# Substitutions in a nanobody against a CRP-like cAMP-binding protein

The nanobody covered a mostly helical surface of a CRP-like cAMP-binding protein from Actinomycetes, where exposed leucines and isoleucines lay among charged side chains. All structures and changes in binding described here were computed, and none was measured.

Target sequence: MADSADTADLLSHVDLFTGLSGRQLKRLADRSKEVRHDAGHEVTTEGALGLGFHLILDGEATVSQGGTTLRTLGPGDYFGEISMIDGRRRSATVTAETPLRAAYVSHATFEELLDQDPGFARGLLKVLCARLREAESRT

Starting nanobody, numbered sequentially rather than by an antibody scheme: QLQLVESGGGLVQAGGSLRLSCTASGSLSLMGWFRQGPGKEREFVAVILVAFGFTYYVDSVKGRFTISRDNAKNTLYLQMNSLKSEDTAVYYCAALDLAPDYTSYWGKGTRVTVSS

Folding the sequences together gives this model.
């Protein structure tokens, strides 16, 4: 089982979490749950389970869409961060290629963190506002 | 292809109120308002995380401005009360779709002028 401090360090590399302090990353890591998936298991979920964030601790997974492999994920890689934040299902499938161990954060758990810690929400919104300020669709 | 259309700007006396509206189509992750005053860089005013309803404001407008959203109409509002001359700016509606690659959308802006 991964140490919370090690998980927090890995979380610091997630783009959407780069505005969080070390204490906030540790809080996020402390609220995560370790999950395991057998090789061959489709980890993206039919229904509610597909709305969560996974940080891979051990093993390998593939991301595919329409039967086409888009990329391969290994330890330190992550998926589902966008669905965790916006609550919308994605069309890509993530399949465990080996036995997979991950730190998992649900949309509901993330909502609780936002409600309980104004500094957490502020850190997230700093990154999101920076993305907004970069105008890419207008002249 | 997503378009954001602002309305509600105008000339108002200091201490007065205005409500800005912004209509949008499609599903969006974050929506908000930015403003650009004369000779200044565009600055953050207020945002809402659509899925959570969580809002955040720049300190200078907190308590005076209220951001809200009508989900049925995909319309974002900014209620501006107790307006000051420093609030004079072009106000831009903005939105961020996180998928697939953090696409931002901006309206053309609506002018707000606060006279003393």
């Amino acid at each position: 089982m991964a140490d919370s401090a090690d998980t927090a360090d890995l979380l610091s590399h997630v783009d959407l979490f780069t505005g969080l302090s070390g204490r906030q990353l540790k809080r996020l890591a402390d609220r995560s749950k370790e999950v395991r998936h057998d090789a061959g298991h489709e980890v993206t979920t039919e229904g509610a389970l597909g709305l969560g964030f996974h940080l891979i601790l051990d093993g390998e997974a593939t991301v595919s869409q329409g039967g086409t492999t888009l990329r391969t994920l290994g330890p330190g890689d992550y998926f589902g961060e966008i669905s965790m934040i916006d609550g919308r299902r994605r069309s890509a499938t993530v399949t465990a290629e080996t036995p997979l161990r991950a730190a998992y954060v649900s949309h509901a758990t993330f909502e609780e963190l936002l409600d309980q810690d104004p500094g957490f929400a502020r850190g997230l919104l700093k990154v999101l506002c920076a993305r907004l300020r970069e105008a890419e669709s207008r002249t | 292809q997503l378009q954001l259309v602002e309305s509600g700007g105008g000339l108002v006396q200091a201490g007065g109120s205005l409500r800005l509206s912004c209509t949008a189509s499609g599903s969006l992750s974050l929506m908000g308002w930015f403003r650009q005053g004369p000779g200044k860089e565009r600055e953050f005013v207020a945002v809402i995380l659509v899925a959570f309803g969580f809002t955040y404001y720049v300190d200078s407008v907190k308590g005076r401005f209220t951001i809200s959203r009508d989900n049925a109409k995909n319309t974002l509002y900014l209620q501006m009360n107790s307006l000051k001359s420093e609030d004079t700016a072009v106000y831009y509606c903005a939105a961020l779709d996180l998928a697939p690659d953090y696409t931002s959308y901006w309206g053309k802006g609506t002018r707000v002028t606060v006279s003393s």

At the start, binder F34, F44, V47 and W106 lay along the target helix bearing L125, C129 and L132. Binder F52 reached target I85, F110 and L114, while binder S29 and D97 met target D86 and R88, respectively. Each round was built on the running best and compared with it.

## Round 1: A51L and F52Y

A51L with F52Y was predicted to improve binding, and both were carried forward. Leucine rested against target D86, as alanine had. Tyrosine lost target H107 but kept I85, F110, E111 and L114, adding a hydrogen bond to the M84 backbone. A hydroxyl can anchor a ring without sacrificing its hydrophobic contacts, although neither substitution was tested alone.

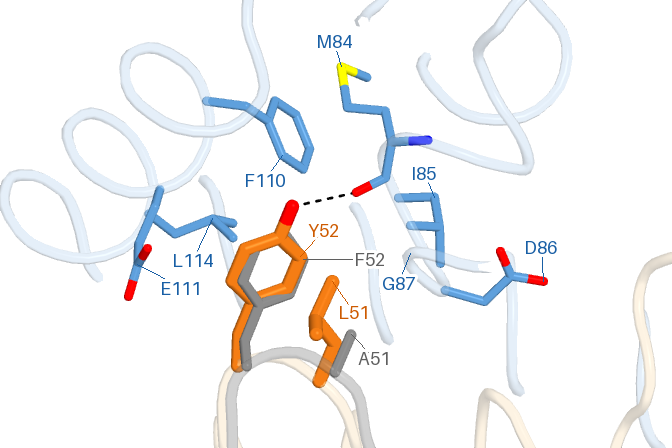
F52Y and A51L, with old side chains in gray, new ones in orange, and target residues including M84, I85 and D86 in blue. Dashes in these pictures mark polar contacts in a single prediction; the text counts only contacts that most of the models share.

## Round 2: Y52M and L96A

Y52M and L96A came out behind in the prediction and were dropped. Methionine could not reproduce tyrosine's hydrogen bond to target M84 and also lost F110. Alanine only grazed target L132, where leucine had covered R131 and L132. Either loss could have mattered.

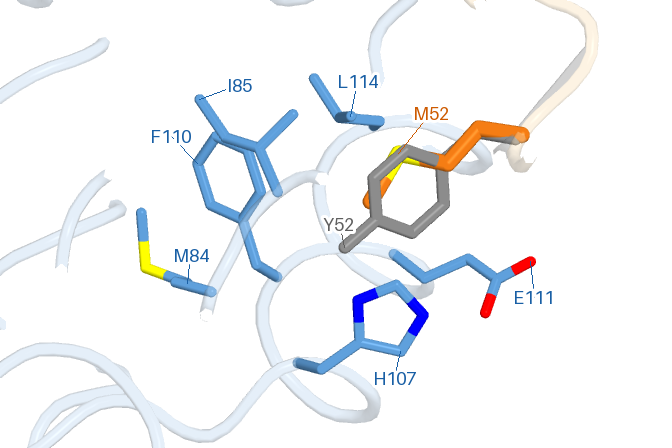
Y52M among target M84, I85, H107 and F110.

## Round 3: L96Y and T103N

With L96Y and T103N, predicted binding was much weaker, so the running best stood. Tyrosine retained leucine's contacts with target R131 and L132 and reached A135, which binder position 103 no longer brushed. Binder Y102 lost target R131, perhaps because the new ring crowded it.

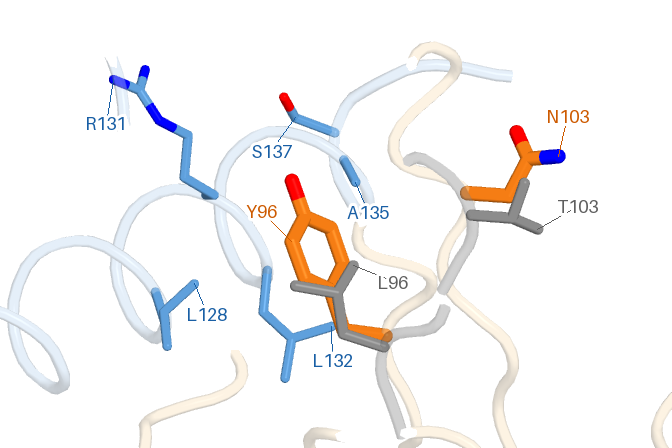
L96Y and T103N near target R131, L132 and A135.

## Round 4: L51F and Y52E

L51F and Y52E were expected to reduce affinity greatly and were discarded. The binder could not be placed reliably, leaving no new contacts to interpret. Glutamate would plausibly be costly beside hydrophobic target I85, F110 and L114, but the bulkier residue at binder position 51 may also have contributed.

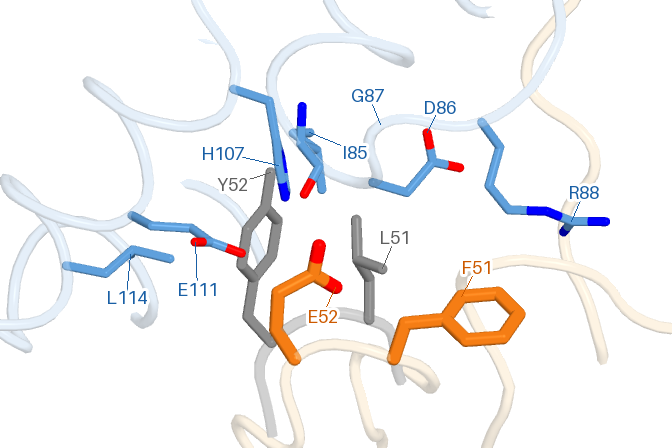
Y52E and L51F with target I85, D86, E111 and L114.

## Round 5: S29T and S104D

The design with S29T and S104D was predicted to bind more weakly and was set aside. Threonine preserved serine's hydrogen bond to target D86. Binder S104 had touched target L132 and bonded to the backbone of A135 and E136, whereas aspartate merely touched A135. A carboxylate cannot donate hydrogen bonds as a hydroxyl does, which may explain part of the decline.

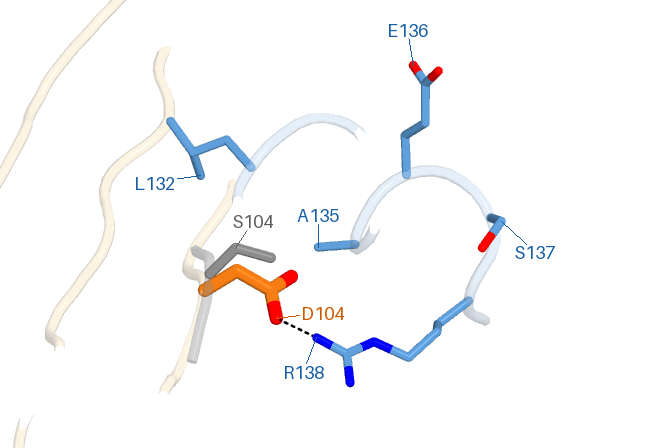
S104D beside target L132, A135 and E136.

## Round 6: L49I and Y56Q

L49I and Y56Q were predicted to impair binding, and neither was kept. Isoleucine met target L125 more firmly than leucine had. Glutamine also touched L125 but gave up tyrosine's contacts with target R122 and K126, suggesting that it covered their long aliphatic stems less well.

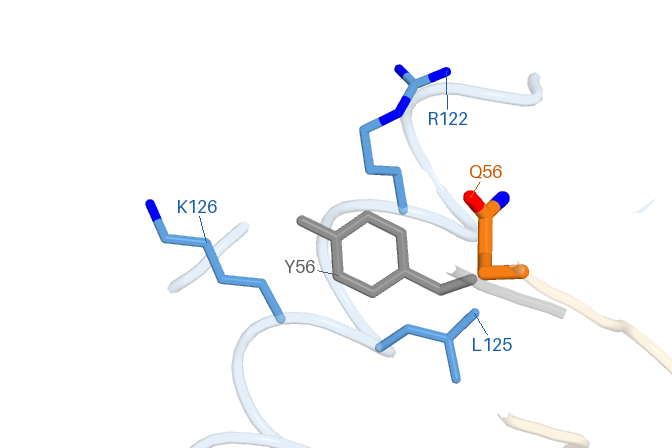
Y56Q facing target R122, L125 and K126.

## Round 7: L30F and S104M

L30F with S104M came out far behind in the prediction and was rejected. Phenylalanine extended leucine's contact with target L128 to L125 and L132, while methionine forfeited serine's hydrogen bonds to the target backbone. Binder A94 and W106 both lost target L132, so the added bulk may have displaced existing contacts.

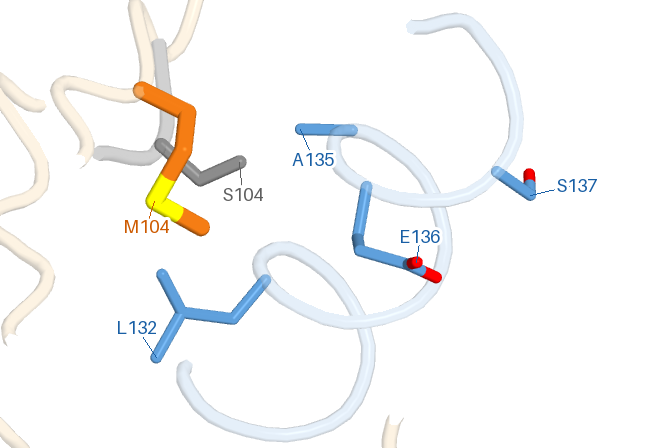
S104M against target L132, A135 and E136.

## Round 8: L49F and S104Y

Predicted binding was far weaker after L49F and S104Y, leaving the running best unchanged. Phenylalanine pressed against target I85, L125 and L128, which leucine had only skimmed. Tyrosine reached target R131 but lacked serine's hydrogen bonds, and binder L96 lost target R131 and L132. The larger rings apparently gained contact at their neighbours' expense.

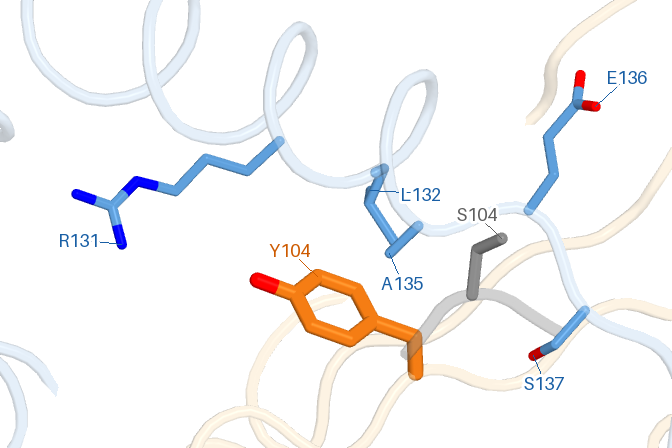
S104Y near target R131, L132, A135 and E136.

## Round 9: S29A and F54P

S29A and F54P came out ahead in the prediction and joined the running best. Alanine stayed against target D86 without serine's hydrogen bond. Proline kept phenylalanine's contacts with target L114 and A121 but not D115. Nearby, binder L49 gained target L114, and binder Y52 formed a hydrogen bond to target H107. Proline restricts the backbone and may have favored a better-fitting loop, though its effect was not isolated.

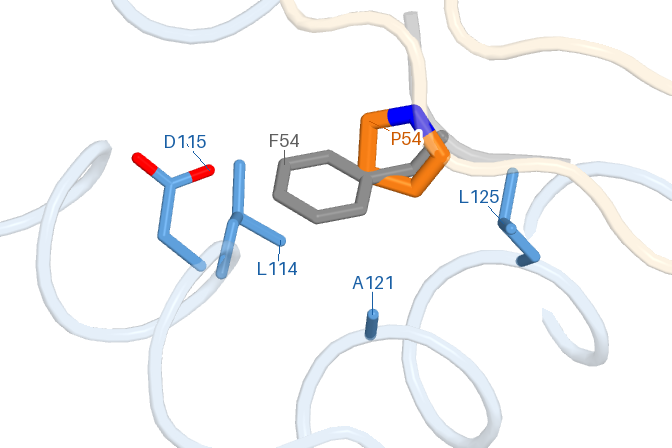
F54P beside target L114, D115 and A121.

## Round 10: A99G and D101K

A99G and D101K left predicted binding about the same and were not adopted. Glycine, like alanine, only brushed target I82. Binder position 101 had no lasting target contact with either charge, which probably explains why the reversal was tolerated.

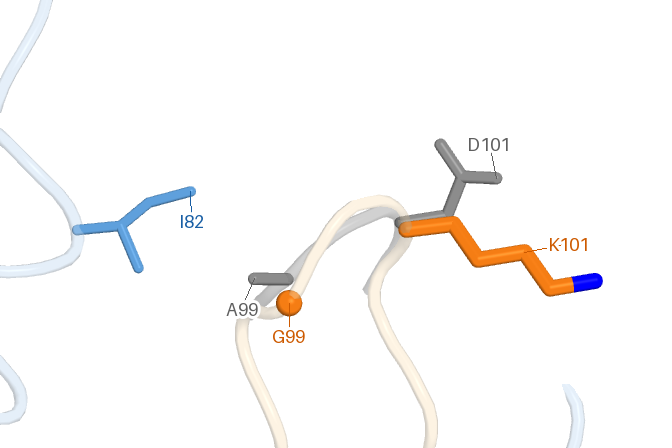
A99G and D101K with target I82.

## Round 11: A95V and D97L

A95V with D97L came out roughly level in the prediction, so the running best remained. Valine made the same marginal contact with target L132 as alanine. Leucine removed aspartate's salt bridge to target R88, but also its proximity to the negative charge of target D86. The lost attraction and relieved repulsion may have offset each other.

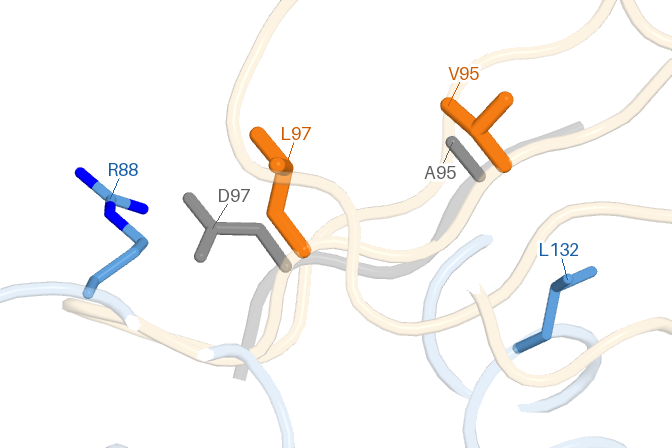
D97L and A95V with target R88 and L132.

## Round 12: D97E and A99G

Expected affinity was essentially unchanged by D97E and A99G, and the pair was not retained. The longer glutamate kept the salt bridge to target R88 while avoiding D86, and glycine still grazed target I82. Binder Y52 lost some contact with target H107. Better charge placement brought no evident benefit in this combination.

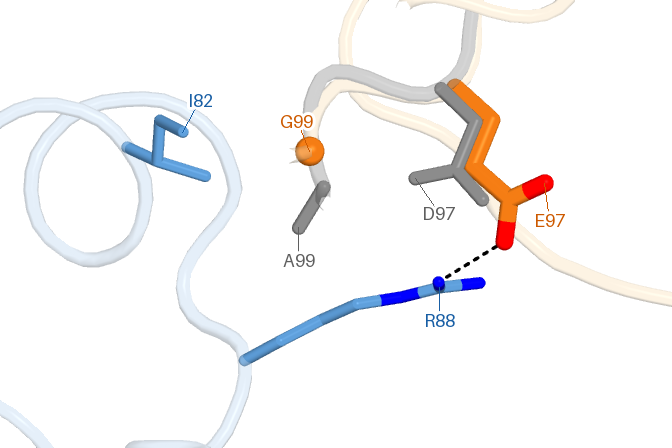
D97E and A99G near target R88 and I82.

## Round 13: L30T and L51Q

L30T and L51Q were expected to reduce affinity and were dropped. Binder L30 had leaned on target L128 and L132, which the shorter, more polar threonine scarcely reached. Glutamine settled against target G87, where leucine had been only loosely engaged. Poorer coverage of the hydrophobic helix is a plausible cause, but the two effects were not separated.

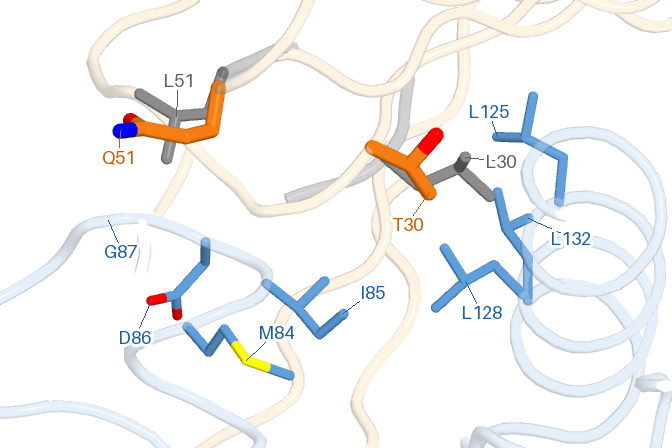
L51Q and L30T with target D86, G87, L128 and L132.

## Round 14: L28G and D97E

With L28G and D97E, the nanobody was predicted to bind more tightly and became the running best. Binder position 28 hardly met target R88 before or after. Glutamate kept the salt bridge to R88 without aspartate's closeness to target D86. The backbone of binder S27 gained a hydrogen bond to R88, and binder L98 regained target L128. Because D97E had brought no gain alongside A99G, glycine's flexibility may have helped, alone or together with glutamate.

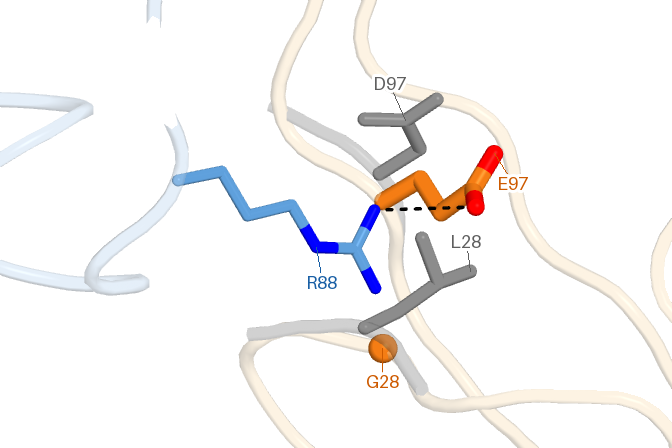
D97E and L28G around target R88.

## Round 15: L51G and E97D

L51G and E97D weakened predicted binding, so L51 and E97 stayed. Glycine abolished leucine's contact with target D86. Aspartate still paired with target R88 but brought its charge close to D86 again. Either change could have loosened the fit, and binder V47 and L98 also lost target L125 and L128, respectively.

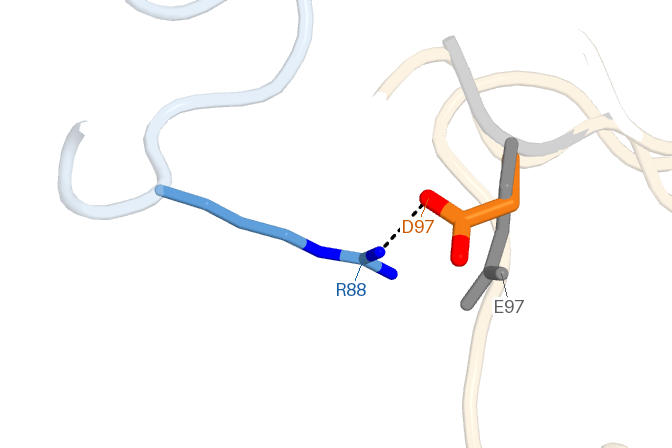
E97D beside target R88.

## Round 16: A95V and L98F

The combination of A95V and L98F fell behind in the prediction and was discarded. Binder position 95 remained at the fringe of target L132. Phenylalanine kept leucine's contacts with target I82 and I85 but exchanged L128 for D86, probably a poorer partner for a hydrophobic ring.

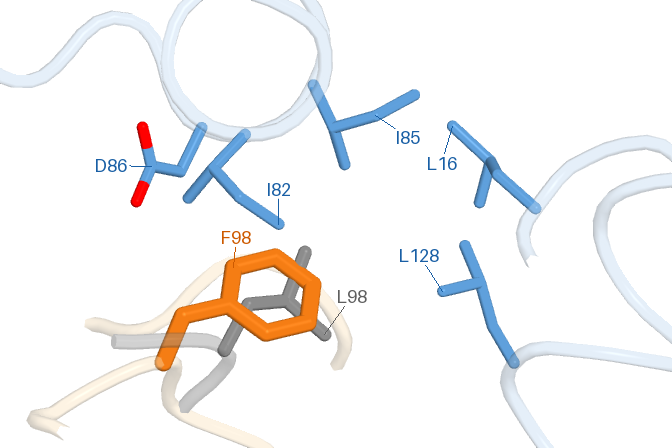
L98F among target I82, I85, D86 and L128.

## Round 17: V47M and Y56M

V47M and Y56M made little difference to predicted binding and were not carried forward. Binder M47 added target C129 to valine's contact with L125. Binder M56 kept tyrosine's contacts with target L125 and K126 but lost R122. Methionine may have preserved enough hydrophobic coverage, or a gain at one position may have masked a loss at the other.

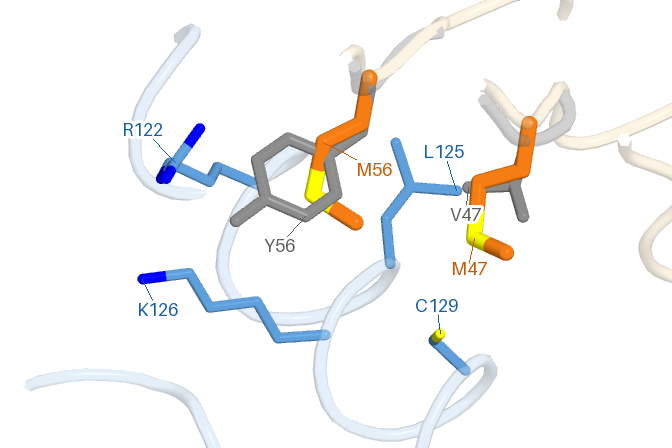
Y56M and V47M along target R122, L125, K126 and C129.

## Round 18: L30S and L98F

L30S and L98F were predicted to impair binding severely and were rejected. The modelled complex was too uncertain to show new contacts. Both original leucines had touched target L128, so replacing them together may have undermined a shared hydrophobic patch.

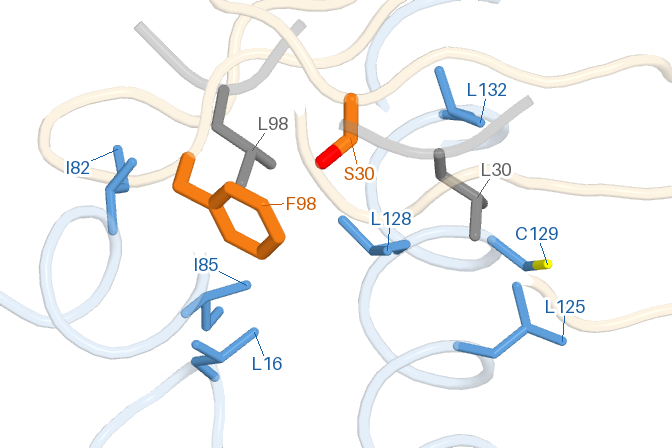
L98F and L30S with target I82, I85, L128 and L132.

## The final design

The overall best design came from round 14 and carried L28G, S29A, A51L, F52Y, F54P and D97E. Its predicted binding was far stronger than that of the starting nanobody, and its interface was modelled with confidence.

Final sequence: QLQLVESGGGLVQAGGSLRLSCTASGSGALMGWFRQGPGKEREFVAVILVLYGPTYYVDSVKGRFTISRDNAKNTLYLQMNSLKSEDTAVYYCAALELAPDYTSYWGKGTRVTVSS

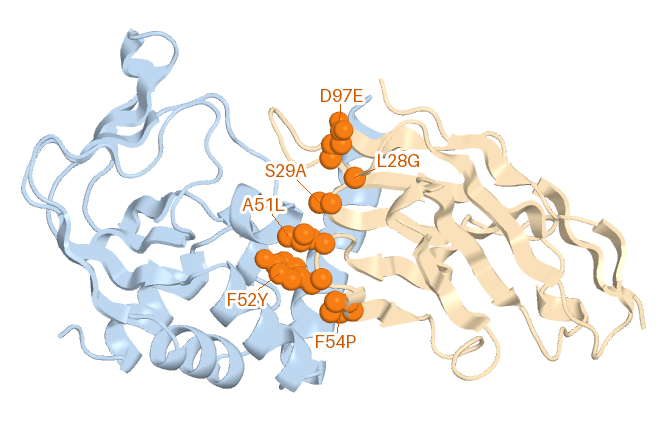
The final complex, with the target in pale blue, the binder in pale orange and side chains that differ from the start as orange spheres.

## What this target wants from a binder

The predictions favor close hydrophobic coverage of target L128 and L132 and neighbouring I82 and I85. Leucines at binder positions 30, 96 and 98 supplied it, supported by F34 and W106. They also favor tyrosine at binder position 52, with its ring against target I85, F110 and L114 and a hydrogen bond to the M84 backbone. Binder position 56 appears to suit a large, mostly nonpolar side chain over target L125 and K126, and position 104 a small serine that can bond to the helix backbone.

Around this core, the favored binder combination was G28, A29, L51, P54 and E97, with glutamate reaching target R88 while staying clear of D86. Because substitutions came in pairs, these individual preferences remain inferences.

The predictions argue against shrinking the binder's core leucines or making them aromatic, replacing Y52 with methionine or glutamate, and putting bulk or negative charge at position 104. Larger side chains often touched more of the target, yet those designs tended to fall behind when established contacts were lost.